Reading the interface of a minibinder against a DUF3298 domain-containing protein

The starting design is a 79-residue minibinder that lays its first helix and part of its sheet against the strands of its target, a DUF3298 domain-containing protein. All structures and binding outcomes described here come from computation, not measurement.

Target sequence: MSEKVYDVDLPSPKFGMFDPVFYDGMRTEIANNNFYYAYDESGVMCPWYYIPIFMDGFISIQLVPETDLKGVSND

Starting binder sequence: SPPEVKAEYLPEEDLYRVSVILEEGASEYVIEIARQIANDVGKSMVEVYKEKYENEGPATIDVYYNPDKNQVEADITIQ

Structure prediction before any mutation:
Amino acid sequence: MSEKVYDVDLPSPKFGMFDPVFYDGMRTEIANNNFYYAYDESGVMCPWYYIPIFMDGFISIQLVPETDLKGVSND
Amino acid sequence: SPPEVKAEYLPEEDLYRVSVILEEGASEYVIEIARQIANDVGKSMVEVYKEKYENEGPATIDVYYNPDKNQVEADITIQ
């Protein structure tokens, strides 16, 4: 394996492929875990995930920042 | 930046299609990455669909490159 790693100080992803998550109150799941890192609107560097959304009789695949996602909590 | 990914239902074919849009001049390597994304997204769509509609039927995912539109497509059937 090469020495090449992601950019220095990238945060660890909170979610893995197919993990259940909430986005804007909608339950969905992580569709892909080949993580893309970028700044969110607040300037936070984080992973971005594809998620499938079923709404209004149609499907949308959205690329969203980790900071917009909530895990399914057992608390 | 990551590729744009779209989904739609095609009523005449009775299937869902995930499209991964490629930039002009995409290499075979980039196309292969897009095929992996399309497959992963398709699997997740099937799982979310089945949970939402309590479906237990079989599903198929057929992934291919569409050169006319320069995109990778996954055609998904859920019975």

Near the binder's N terminus, P2 rests on target Y36 and L63, and the backbone of P3 hydrogen-bonds to target Y50. Binder V5, A7 and Y16 in the sheet, with I37, V41 and M45 in the helix, cover a hydrophobic patch formed by target Y50, I59 and I61. Farther along the helix, S44 and E47 face target F18 and E29, while binder V48, Y49 and K52 gather around target F54. Each trial makes substitutions in the parent, meaning the best binder so far.

Problem: What does I37Q, in the first helix, do?

Solution: It is predicted to impair binding. The parent's isoleucine lies against target Y50, and the variant has no reliable modelled pose. A polar amide is probably a poorer partner for that aromatic ring.

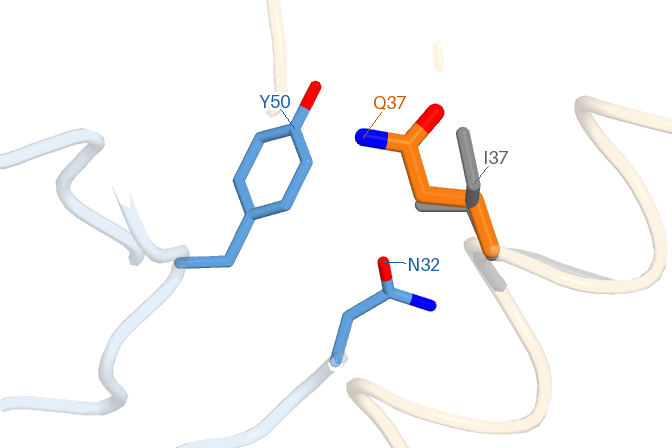
I37Q overlaid on the parent's pose near target N32 and Y50, with the old side chain gray, the new one orange and target residues blue. Dashes in these pictures mark polar contacts in a single prediction; the text counts only contacts that most of the models share.

Problem: How does the helix pair V41L+E47I fare?

Solution: It comes out far behind in the prediction. In the parent, V41 touches target A31 and I61, and binder E47 touches target F18 and E29. Removing a like-charge pairing ought to help, so leucine may fit poorly, but the variant cannot be placed with confidence and neither substitution is isolated.

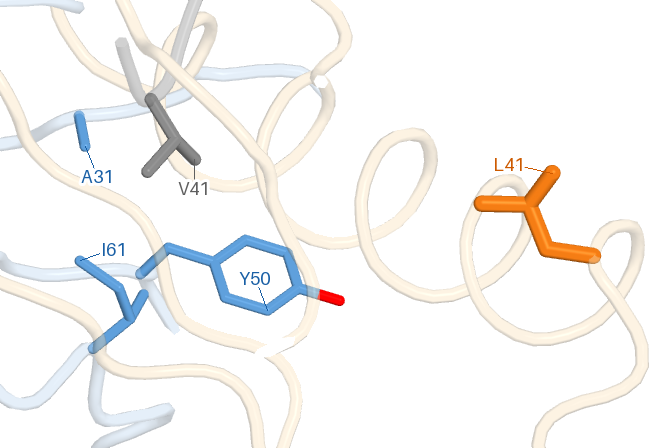
V41L overlaid on the parent's pose, with target A31, Y50 and I61.

Problem: What follows from A7Y in the first strand?

Solution: The change is computed to be strongly unfavorable. Alanine's methyl group meets target I59 and I61. Tyrosine's broad ring may not fit there, though no trustworthy pose is available to show it.

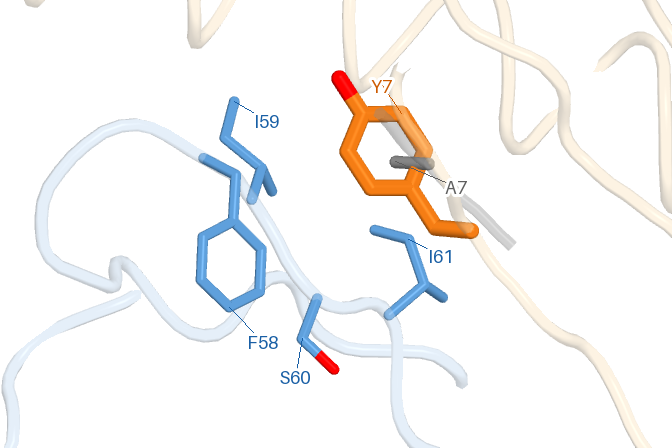
A7Y beside target F58, I59, S60 and I61.

Problem: Does A7F, the same ring without a hydroxyl, behave differently?

Solution: It too is predicted to be highly deleterious, leaving the binder's placement uncertain. Phenylalanine is chemically suited to target I59 and I61, so the difficulty seems to be the ring's size or shape.

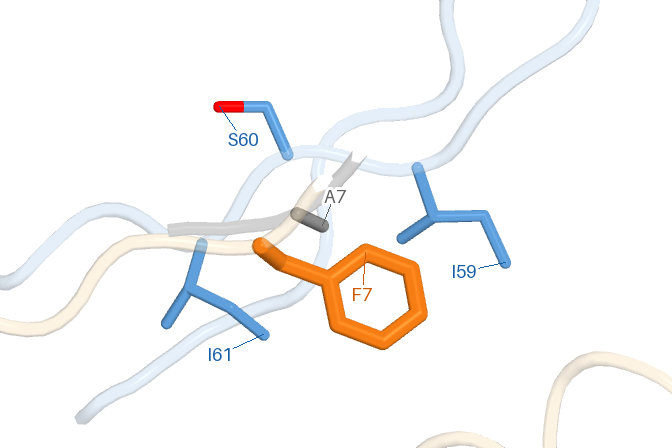
A7F with target I59, S60 and I61.

Problem: What is the effect of S44D in the helix?

Solution: It is predicted to impair binding severely. Serine nestles among target F18, E29 and A31 and hydrogen-bonds to E29. No dependable pose emerges for aspartate, which would plausibly replace that bond with repulsion between acids.

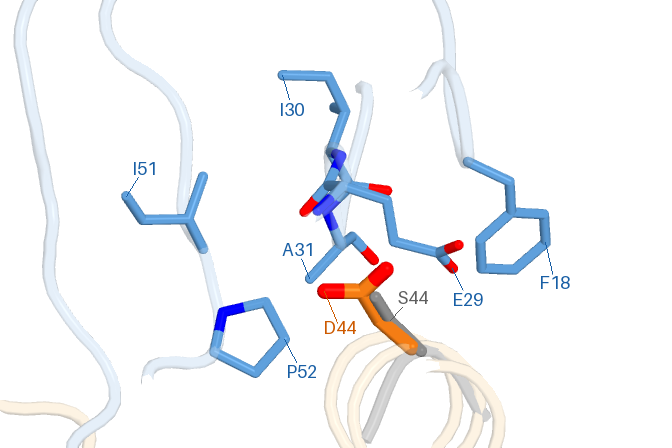
S44D overlaid on the parent's pose near target F18, E29 and A31.

Problem: How do the polar helix substitutions E47Q+V48S compare with the parent?

Solution: The prediction puts them far behind, with no settled pose. Glutamine removes a negative charge near target E29, but serine replaces a valine seated against target T28, E29, P52 and F54. Lost hydrophobic packing is a likely cost, although the pair cannot establish this.

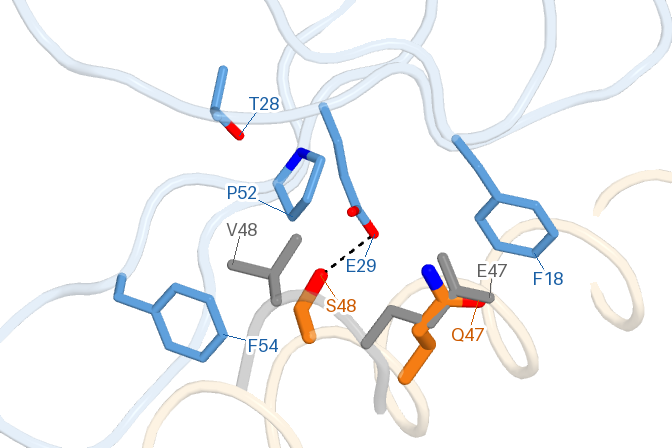
E47Q+V48S among target F18, T28, E29, P52 and F54.

Problem: What about V48M, which keeps the position hydrophobic?

Solution: It is computed to be unfavorable. The new contacts are uncertain, but the site by target P52 and F54 appears to prefer compact valine to a longer, more flexible chain.

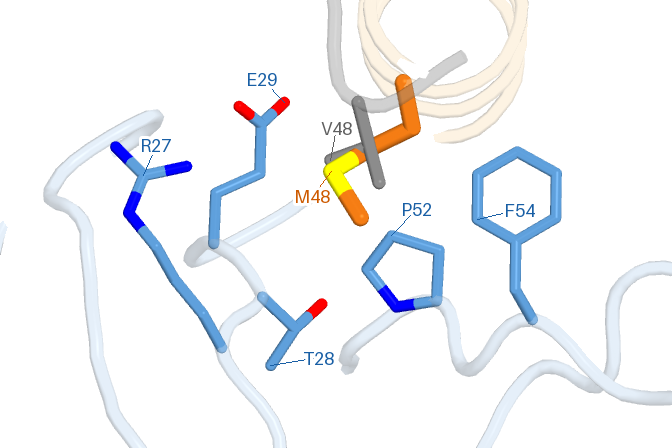
V48M near target R27, T28, E29, P52 and F54.

Problem: What happens with Y49A, one residue along the helix?

Solution: Predicted binding is greatly impaired, and the complex is poorly defined. Tyrosine leans on target F54 in the parent, and alanine is presumably too short to replace that aromatic contact.

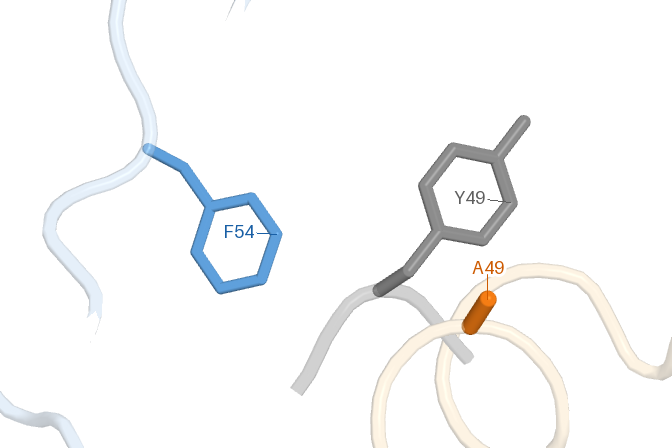
Y49A next to target F54.

Problem: How does the helix respond to V48D?

Solution: This substitution is predicted to be strongly deleterious. The variant yields no convincing pose. In valine's place, a carboxylate would probably lose its water against target P52 and F54 while also approaching the acidic target E29.

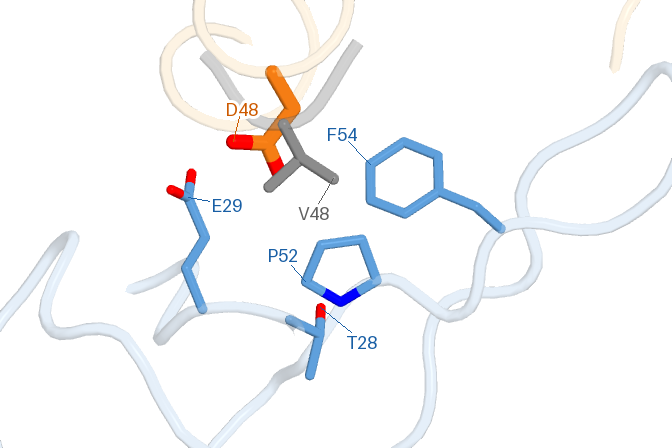
V48D with target T28, E29, P52 and F54.

Problem: Where does A7W, in the first strand, rank?

Solution: It falls far behind the parent in the prediction. Tryptophan cannot be positioned reliably, and like the other aromatics it probably overfills the space alanine occupies beside target I59 and I61.

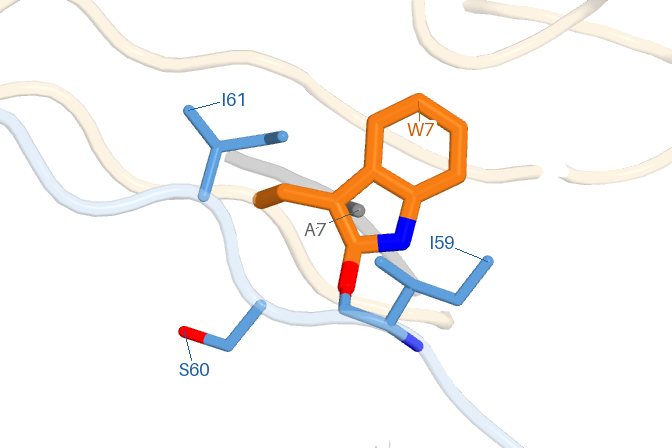
A7W alongside target I59, S60 and I61.

Problem: What comes of changing strand and helix together with A7K+I37F?

Solution: The pair is computed to be very unfavorable. Lysine would bring charge to target I59 and I61, and phenylalanine might crowd target Y50. Either could be responsible, and the modelled arrangement is too uncertain to say.

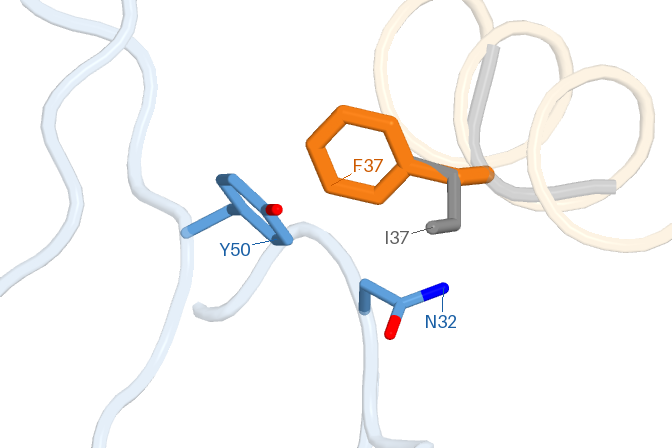
I37F overlaid on the parent's pose by target N32 and Y50.

Problem: What do the helix arginines of V41R+V48R do?

Solution: They are predicted to impair binding sharply, and no credible pose remains. Binder V41 sits against target A31 and I61, and binder V48 reaches target P52 and F54. Long, charged side chains likely suit these nonpolar surfaces poorly, even with target E29 nearby.

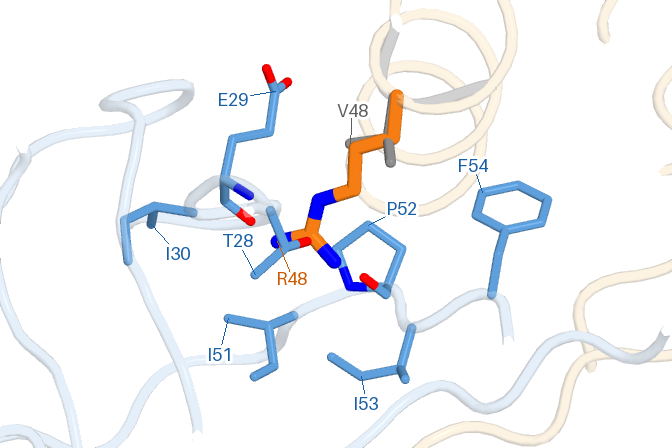
V48R overlaid on the parent's pose near target E29, P52 and F54.

Problem: Does I37L, an exchange of isomers in the helix, matter?

Solution: It is predicted to improve binding and becomes the parent. Leucine lies against target Y50, as isoleucine does. Elsewhere, binder Y16 gains contact with target F54 and binder E51 packs against target R27, while binder D40 loses its hydrogen bond and packing with target N32. The different branching may let the helix settle better, but the contacts give no clear explanation.

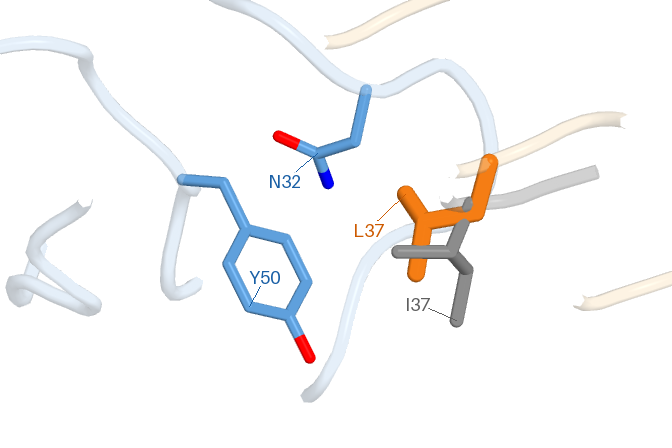
I37L beside target N32 and Y50.

Problem: How does P2E+Y16L, in the N-terminal loop and second strand, fare?

Solution: It comes out far behind the new parent in the prediction, without a well-defined pose. Proline had covered target Y36 and L63, and tyrosine target F54 and I59. Glutamate seems the poorer match for such surfaces, but either change could contribute.

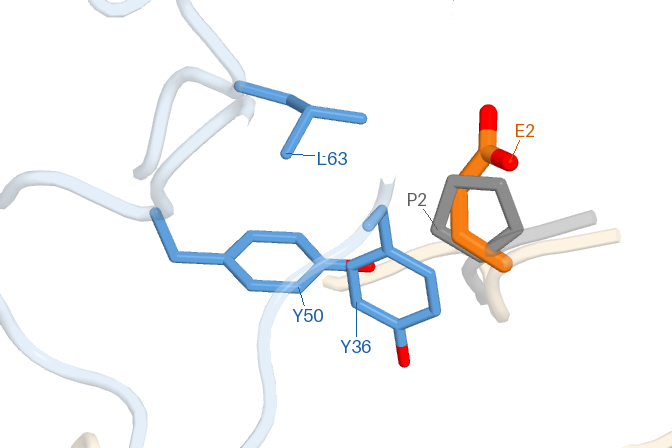
P2E near target Y36, Y50 and L63.

Problem: What does the longer acid of S44E do in the helix?

Solution: It is computed to be highly unfavorable. In this parent, serine fits among target F18, E29, A31 and P52 and hydrogen-bonds to the E29 backbone. Glutamate's placement is unresolved, but both acids suggest that extra bulk and negative charge are unwelcome here.

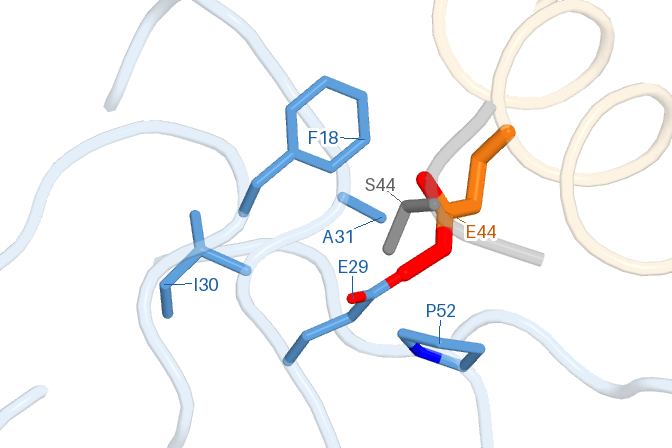
S44E among target F18, E29, A31 and P52.

Problem: What results from the conservative strand and helix pair Y16F+V41I?

Solution: It is predicted to be neutral and is not carried forward. Phenylalanine keeps tyrosine's contacts with target F54 and I59. Isoleucine keeps valine's with target A31 and I61 and also reaches target Y50, showing that an added contact need not improve a prediction.

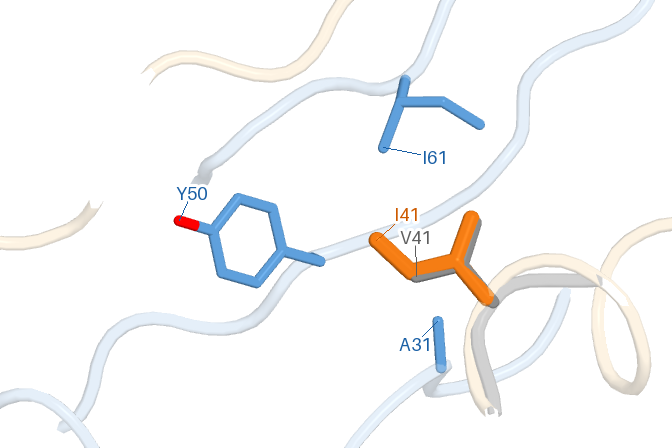
V41I with target A31, Y50 and I61.

Problem: What does P2K do on its own in the N-terminal loop?

Solution: It is predicted to be severely deleterious, and the binder finds no clear seat. Together with the glutamate variant, this suggests that target Y36 and L63 favor proline's rigid, nonpolar ring over a flexible side chain of either charge.

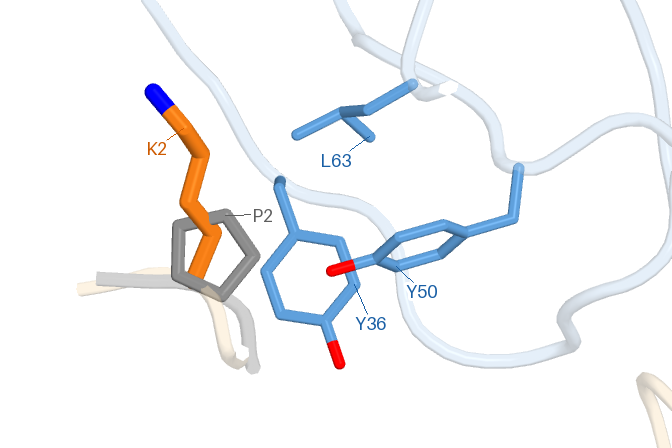
P2K beside target Y36, Y50 and L63.

Problem: How does Y16I+E47R, in the second strand and the helix, compare?

Solution: The pair comes out ahead in the prediction and joins I37L in the parent. Where glutamate sat against target E29, arginine forms a salt bridge with it and also touches target F18. Binder I16 retains target I59 but gives up F54, and binder V41 loses target A31. Turning repulsion into attraction is a plausible reason, though neither substitution is tested alone.

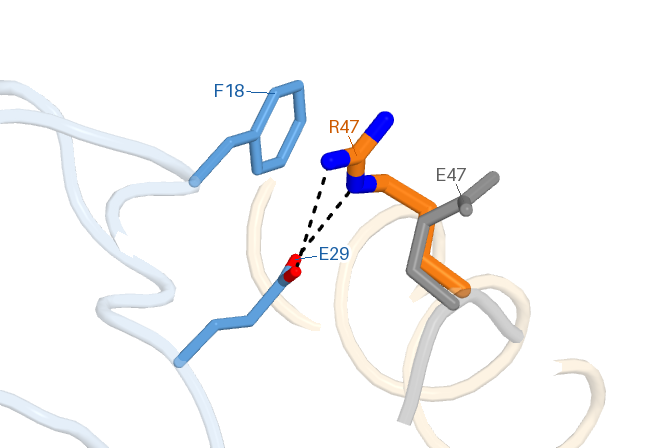
E47R with target F18 and E29.

Problem: What is the effect of A7I in the first strand?

Solution: It is predicted to be beneficial and is kept. The parent's alanine touches target I59, S60 and I61, whereas isoleucine touches S60 and I61. Binder Y9 now meets target F58 and hydrogen-bonds to the backbone of target I59, a residue binder V48 also reaches. Binder I16, K43 and S44 lose packing against target I59, F18 and E29, respectively. A beta-branched residue suits a strand and may fit where rings do not, although the aromatics were tried in an earlier parent.

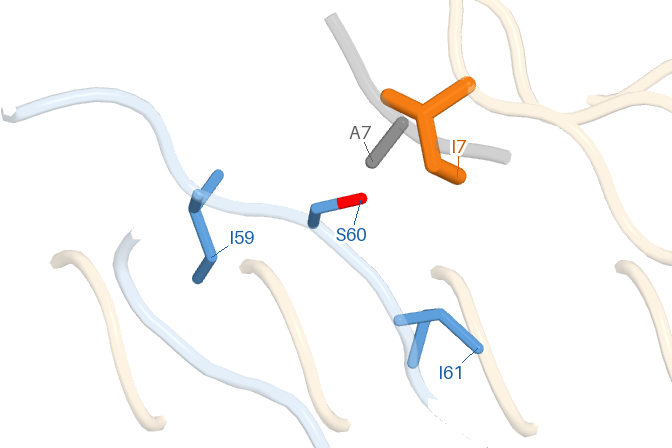
A7I against target I59, S60 and I61.

The best design overall is A7I+Y16I+I37L+E47R, which is far ahead of the start in the prediction and has a confidently modelled interface.

Final binder sequence: SPPEVKIEYLPEEDLIRVSVILEEGASEYVIEIARQLANDVGKSMVRVYKEKYENEGPATIDVYYNPDKNQVEADITIQ

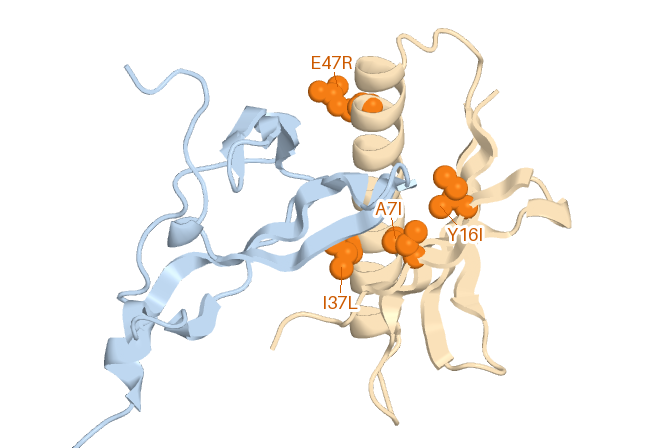
The final complex, with the target pale blue, the binder pale orange and side chains that differ from the start as orange spheres.

For this target, the predictions favor closely fitted aliphatic side chains over the hydrophobic strands: binder V5 and L37 on target Y50, binder I7, V41 and M45 on target I61, and a compact V48 against target P52 and F54. Around that core, they favor proline at binder position 2 for target Y36 and L63, and binder Y9 and Y53 add packing and hydrogen bonds to the target backbone. Near target E29, the preferred arrangement is a small hydrogen-bonding serine at binder position 44 and, probably, a positive charge at 47.

The predictions argue against aromatic rings at binder position 7, acids at 44, charge at 2, glutamine at 37, and polar or long side chains at 48. They also discourage trimming binder Y49 to alanine, even though its contact with target F54 is absent from the final model.